How does a small helical protein hold on to a surface made of strands and loops, where exposed hydrophobic side chains lie beside polar groups that are costly to strip of water? That is the problem posed by this site on a bacterial GRAM domain-containing protein.

Target sequence: MKTPFQIDERLIKQGGANLQRGIETVGGQLYLTNQRLVFESHRLNVQTGAVIIPISKIVSVKACWTKFLNIIPLLPNSISVSTSDNQIYALVVFNRNEWLSAITAQRG

Starting binder, a 69-residue minibinder: DFSDEEDFAAFMLQIRLLRIYEALRRGDEERARRIYEEFRQYLQARGDEDLVRVFERTFRFAEEFVRSQ

Predicted structure:
């Protein structure tokens, strides 16, 4: 993970992921720590910074459908992460039930 | 539900559709059709009829969407 670890932060899970931003999809790596969910784009020169979500700000995490052009459902292989500041992050992941379980376990 | 190989095919389906959409937007119909036929044959060889149907339906949507622009 290129994002600097915080004090007492440990990596729990990582894997390839696509972050859905409207009609665009950004490929990268998703990391779960005991403190944060972090998405790092493979295309750092095109997109600025990592998406950093403190676990304490996660309100819900659920399965959702991947969409094409943000219009039609494509496949049931995404997770949706909702935050206390009313942001919603849709991520295409491998083995999404494992991601859902791991995130839930860290939320306590 | 899915094996690692099935997860990979499903993950790649989104990427292939985005590449097709980019080609259609540029008016490069031959490239779009080539990407479509190659990946469709890959999915058929795997025997994944659900992915083939999703891929075919979404390709037609992309064509109609670009034509309406």
């Amino acid at each position: 993970m290129k994002t600097p670890f915080q004090i007492d932060e440990r990596l729990i899970k990582q894997g390839g992921a696509n972050l859905q931003r409207g009609i665009e999809t950004v490929g990268g790596q998703l990391y779960l720590t005991n403190q944060r969910l972090v998405f790092e784009s493979h295309r750092l020169n095109v997109q600025t910074g990592a998406v950093i979500i403190p676990i304490s700000k996660i309100v819900s995490v659920k399965a959702c459908w991947t969409k094409f052009l943000n219009i039609i459902p494509l496949l049931p292989n995404s997770i949706s992460v909702s935050t206390s500041d009313n942001q919603i992050y849709a991520l295409v992941v491998f083995n999404r039930n494992e991601w859902l379980s791991a995130i839930t376990a860290q939320r306590g | 539900d899915f094996s690692d190989e099935e997860d990979f095919a499903a993950f790649m389906l989104q990427i292939r559709l985005l590449r097709i959409y980019e080609a259609l937007r540029r008016g490069d119909e031959e490239r779009a059709r080539r990407i479509y036929e190659e990946f469709r044959q890959y999915l058929q060889a795997r025997g994944d009829e659900d992915l083939v149907r999703v891929f075919e339906r979404t390709f037609r949507f992309a064509e109609e969407f670009v034509r309406s622009q």

All structures and changes in binding described here are computed predictions, not experimental observations. Each round makes substitutions in the incumbent, the best binder design so far.

Round 1 tries Phe11Leu+Phe65Met, and by the model's reckoning the variant binds more weakly than the incumbent. In helix 1, Phe11 rests against target Ala17, Asn18, Val92 and Phe94, while Phe65 in helix 3 meets target Leu69 and Ile71. The variant cannot be placed reliably, and the loss of either ring could be responsible.

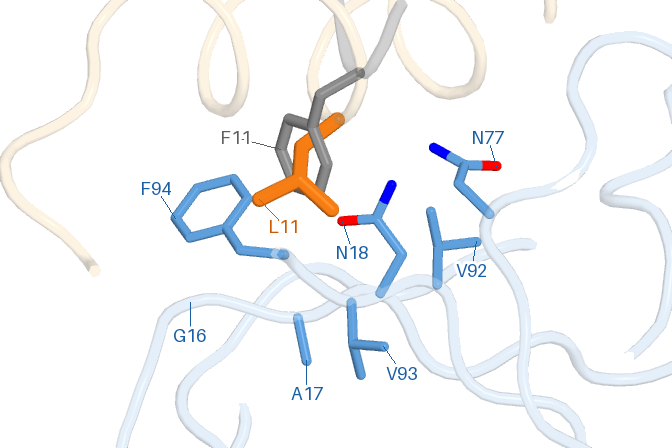
Phe11Leu, with the old side chain in gray, the new one in orange, and target residues including Asn18, Val92 and Phe94 in blue. Dashes in these pictures mark polar contacts in a single prediction; a bond that most other predictions lack is treated as absent in the text.

In round 2, Phe61Leu is predicted to be highly detrimental to binding. Phe61, in helix 3, nestles among target Phe68, Ile71 and Ile72, and with leucine no dependable complex emerges. Hydrophobicity alone seems insufficient here, probably because it takes a broad ring to span these side chains.

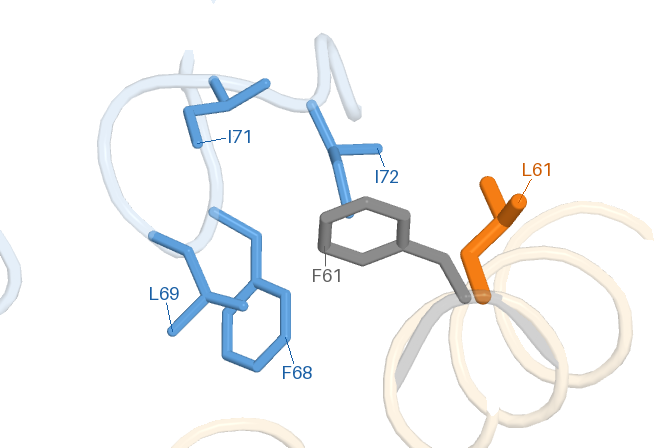
Phe61Leu beside target Phe68, Leu69, Ile71 and Ile72.

Round 3 brings Gln14His, which in this model appears to leave the binder better at binding the target. Gln14, in helix 1, hydrogen-bonds to target Asn18 and lies against Thr66 and Leu74. Histidine gives up the hydrogen bond, keeps the packing and reaches target Gln20, suggesting that a flat, partly polar ring fits this spot better than a flexible amide. The variant becomes the incumbent.

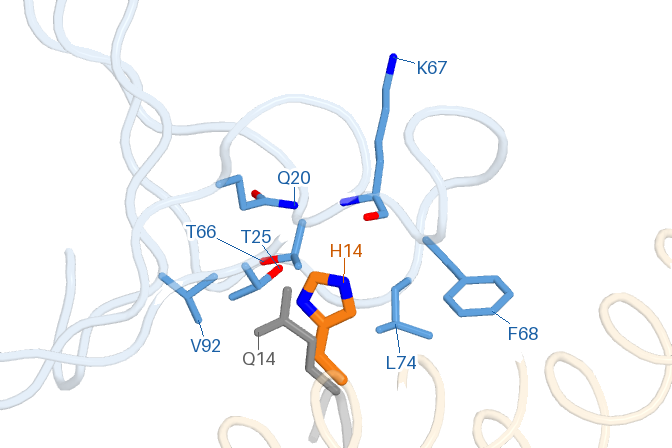
Gln14His among target Gln20, Thr66 and Leu74.

The round 4 variant, Phe11Tyr+Leu17Pro, is reckoned by the model a far weaker binder than the incumbent. Leu17 normally covers target Phe68 and Leu74, and proline probably distorts helix 1 there. Tyrosine adds a hydroxyl that may be hard to accommodate near target Ala17 and Val92. With no credible bound structure, the effects cannot be separated.

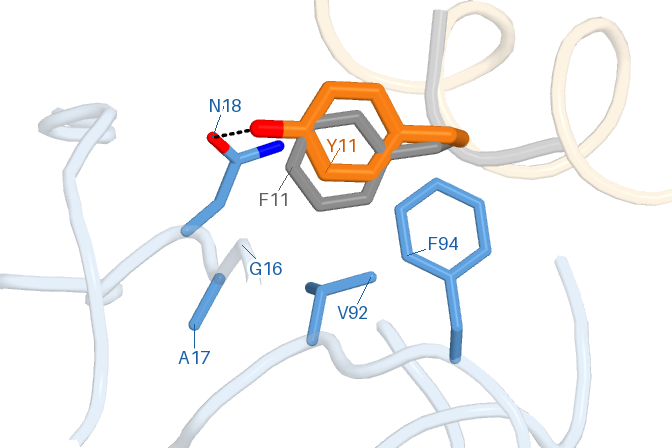
Phe11Tyr near target Ala17, Asn18, Val92 and Phe94.

Applied in round 5, His14Thr+Thr58Tyr is predicted to harm binding severely. Both original residues touch target Leu74, with His14 also against target Gln20 and Thr66, and Thr58 of helix 3 against target Phe68. The new arrangement is uncertain, but shrinking one side chain may leave a gap while enlarging the other crowds the interface.

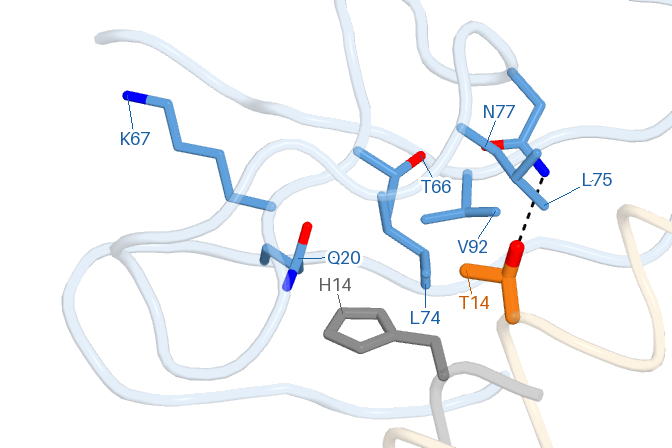
His14Thr with target Gln20, Thr66 and Leu74.

In round 6, Ala10Phe+Tyr21Asp appears in the model to leave the binder much worse at binding. On helix 1, Ala10 only grazes target Leu75 and Asn77, and Tyr21 leans on target Leu69. The variant finds no convincing fit, perhaps because phenylalanine lacks room, or because aspartate offers a charge to a greasy partner.

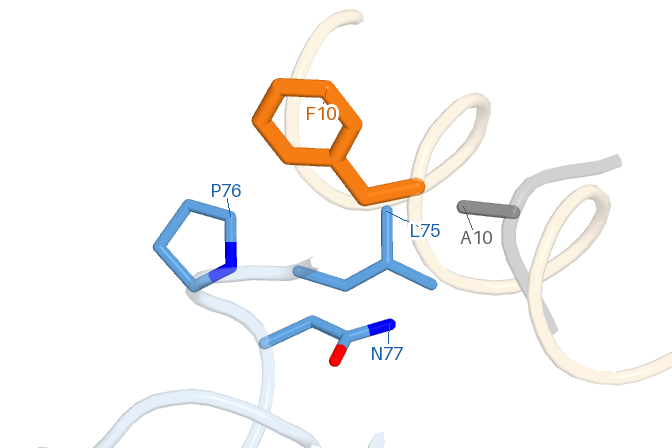
Ala10Phe next to target Leu75, Pro76 and Asn77.

Round 7 tests Leu18Glu+Ala62Gln, by the model's reckoning a much weaker binder than the incumbent. Leu18 in helix 1 contacts target Thr25 and Phe68, and Ala62 in helix 3 meets that same ring. The new contacts are unresolved, though burying either a carboxylate or a bulky amide beside the ring is plausibly costly.

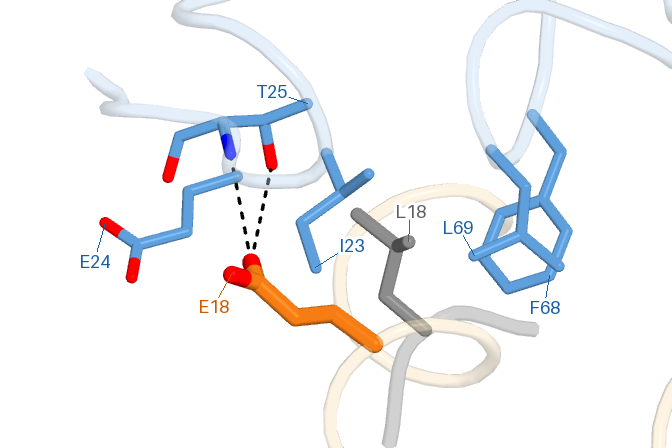
Leu18Glu near target Glu24, Thr25 and Phe68.

In round 8, Asp4Pro+Thr58Val is predicted to benefit binding. Valine keeps threonine's shape and its contacts with target Phe68 and Leu74, but replaces a hydroxyl with a methyl, which should suit those nonpolar neighbours. Pro4, early in helix 1 where proline is usually tolerated, makes no lasting target contact. The hydrogen bond from Asp4 to target Asn95 disappears, as does the salt bridge from binder Asp1 to target Arg96. Neither substitution is tested alone, and both enter the incumbent.

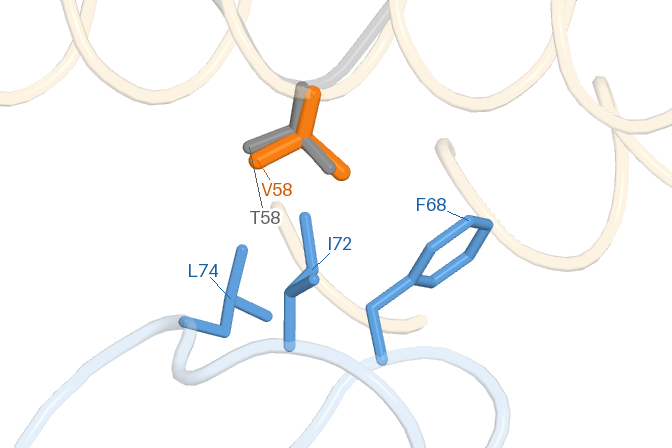
Thr58Val facing target Phe68, Ile72 and Leu74.

Round 9 makes Phe11Met+Leu13Ala, which as modelled leaves the binder worse at binding. Met11 lies along target Val92, Val93 and Phe94 but lets go of Ala17 and Asn18. Alanine loses the hold that Leu13 has on target Leu74 and Leu75, and binder Leu17 also slips off Leu74. A new hydrogen bond from binder Arg57 to the backbone of target Pro73 apparently does not compensate.

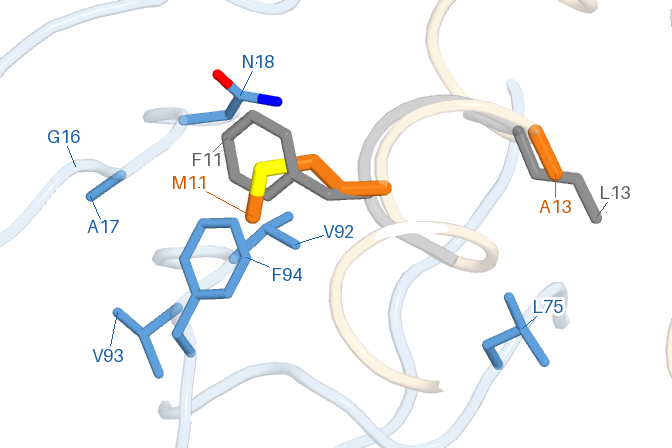
Phe11Met+Leu13Ala with target Asn18, Leu75, Val92 and Phe94.

Ala10Leu+Phe61His, in round 10, gives a far weaker binder than the incumbent by the model's estimate. No trustworthy complex results. Histidine brings polar nitrogens to the spot where Phe61 meets target Phe68, Ile71 and Ile72, while leucine may crowd target Leu75 and Asn77. Either could explain the loss.

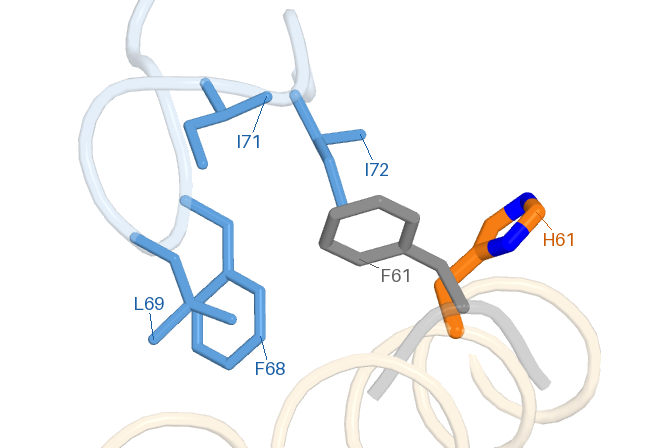
Phe61His amid target Phe68, Leu69, Ile71 and Ile72.

Applied in round 11, Asp50Glu is predicted to be neutral for binding. Neither acid makes a persistent target contact from this position in helix 3, and the charge is conserved, so the interface presumably notices little. The incumbent keeps Asp50.

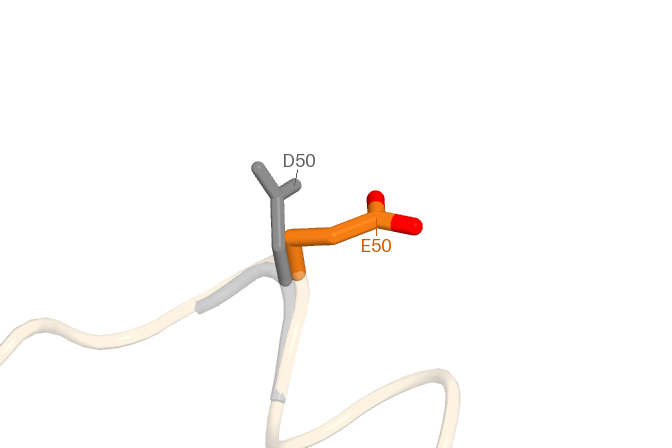
Asp50Glu, with no target residue near enough to be drawn.

In round 12, Phe11Lys+Val58Ala appears in this model to make the binder far worse at binding. Of the phenylalanine's target partners, Lys11 retains only Phe94, and Ala58 scarcely reaches target Phe68 and Leu74. Binder Phe61 also shifts from target Phe68 to Leu69. Thinner packing from both helices is the likely cause.

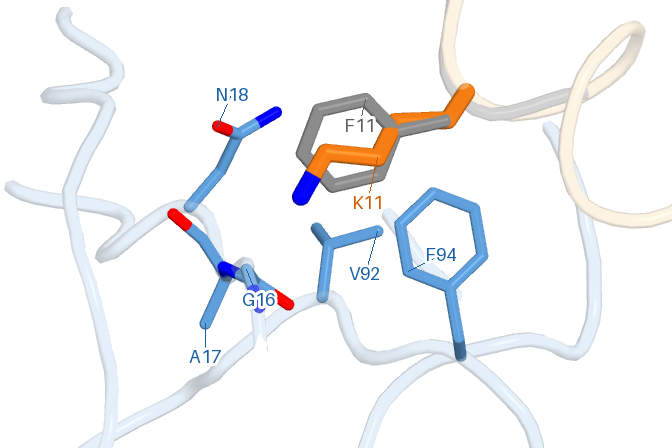
Phe11Lys beside target Ala17, Asn18, Val92 and Phe94.

Round 13 tries Leu18Met+Phe65Ile, which the model reckons a much weaker binder than the incumbent. Met18 keeps target Thr25 and Phe68 and adds Leu69, whereas Ile65 keeps target Leu69 but loses Ile71. Binder His14 gains a hydrogen bond to target Thr25, and binder Ile15 settles against target Asn18. Losing Ile71 may matter, but the contacts do not account for so large a drop.

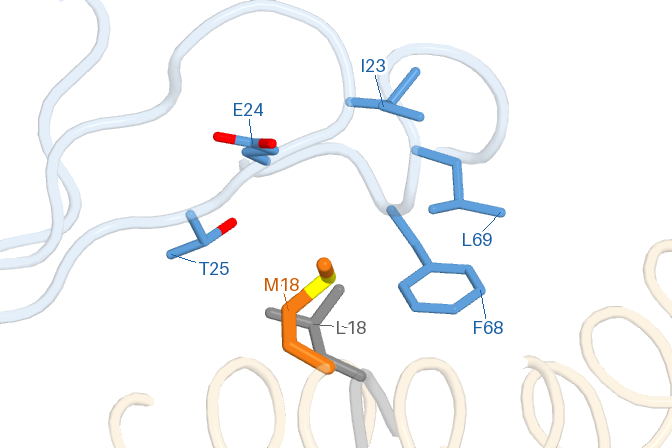
Leu18Met near target Thr25, Phe68 and Leu69.

In round 14, Phe11Met alone is predicted to be detrimental to binding. Methionine retains target Asn18, Val92 and Phe94 and exchanges Ala17 for Val93. With such similar neighbours, the difference probably lies in shape, since a flexible chain covers this patch less snugly than a rigid ring.

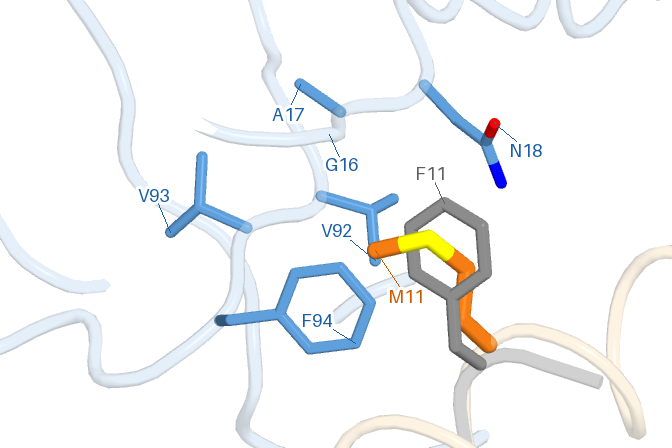
Phe11Met among target Ala17, Asn18, Val92, Val93 and Phe94.

Round 15 introduces Asp1Arg+Asp7Pro, which in the model leaves the binder much worse at binding. Asp1, in the N-terminal loop, hydrogen-bonds to target Asn97, while Asp7 in helix 1 touches target Phe94 and hydrogen-bonds to the backbone of Asn95. The variant has no well-defined placement. Proline cannot supply that side-chain bond, and arginine might be repelled by target Arg96.

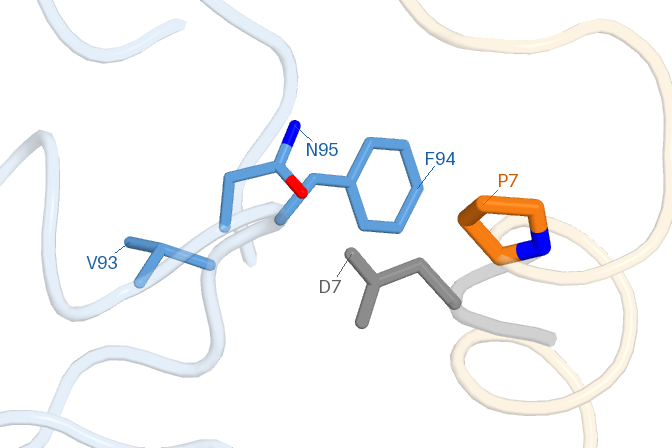
Asp7Pro next to target Val93, Phe94 and Asn95.

Round 16 introduces Asp7Glu+Ile15Pro, by the model's reckoning a stronger binder than the incumbent. Glu7 preserves both the contact with target Phe94 and the bond to the Asn95 backbone, and Pro15, like the isoleucine, only brushes the target. The shifts come elsewhere: binder His14 gains target Phe68 and a hydrogen bond to the Lys67 backbone, binder Leu18 reaches target Glu24, and binder Phe2 leaves target Pro76. A proline within helix 1 or the longer acid may reseat the helix, but neither can be credited alone. Both are carried forward.

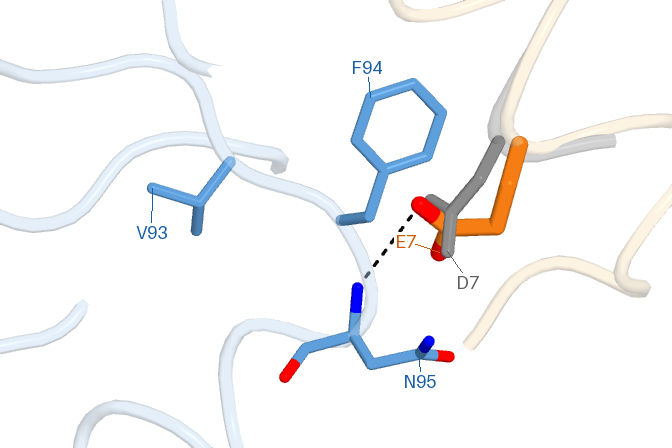
Asp7Glu next to target Val93, Phe94 and Asn95.

Applied in round 17, Phe11Met+Leu18Met is predicted to impair binding. Met11 loses target Gly16 but adds Val93, and its backbone hydrogen-bonds to target Asn18. Met18 keeps target Phe68 while trading Glu24 and Thr25 for Ile23, and binder Pro15 closes onto Thr25. The new contacts seem not to repay the loss of the original packing.

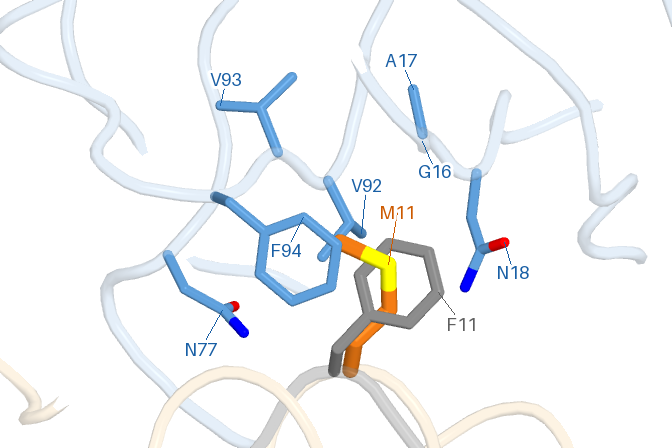
Phe11Met with target Gly16, Ala17, Asn18, Val92 and Phe94.

In round 18, Phe11Met by itself appears in this model to leave the current incumbent far worse at binding. Met11 again touches target Val93 and makes the backbone bond to Asn18, but loses target Gly16 and Ala17, while binder Leu13 parts from target Leu74. This again points to a need for the ring. The penalty exceeds those of rounds 14 and 17, so its size apparently depends on the surrounding sequence.

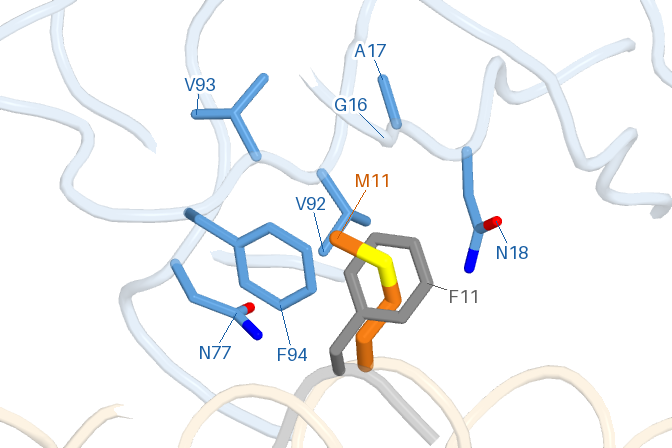
Phe11Met near target Gly16, Ala17, Asn18, Val93 and Phe94.

The best design overall is the incumbent from round 16. It carries Asp4Pro+Asp7Glu+Gln14His+Ile15Pro+Thr58Val and is predicted to bind far better than the starting design, through a confidently modelled interface.

Final sequence: DFSPEEEFAAFMLHPRLLRIYEALRRGDEERARRIYEEFRQYLQARGDEDLVRVFERVFRFAEEFVRSQ

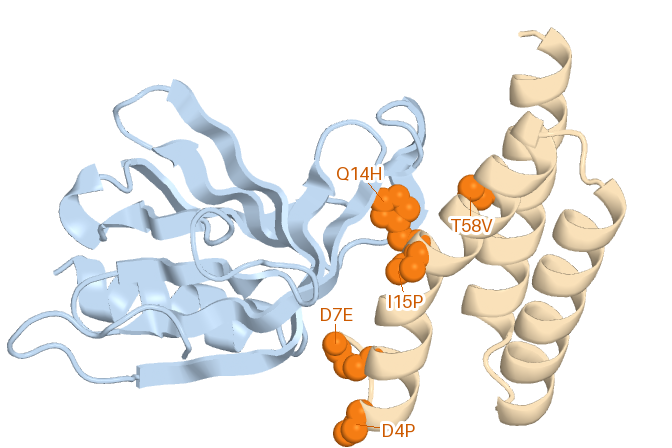
The whole final complex, with the target in pale blue, the binder in pale orange and the side chains that differ from the start as orange spheres.

For this target, the predictions favor a binder that covers two patches. The patch formed by target Gly16, Ala17, Asn18, Val92 and Phe94 calls for phenylalanine at binder position 11, where every variant with a replacement fares worse. Beside it, binder Phe8 rests on target Phe94, and an acid at position 7 reaches the backbone of target Asn95.

Along the hydrophobic stretch from target Phe68 to Leu75, the predictions favor the binder's Phe61 ring and a histidine at position 14, able both to pack and to hydrogen-bond. With less certainty, since the evidence comes from paired substitutions, they favor valine at 58, leucines at 13, 17 and 18, aromatic rings at 21 and 65, and alanines at 10 and 62. They argue against putting charges into either patch, trimming the aromatic side chains or enlarging the small ones. Proline has to be judged by position: it is accommodated at 4 and 15, at the margins of the interface, but is best avoided at 7 and 17, whose side chains hold the target directly.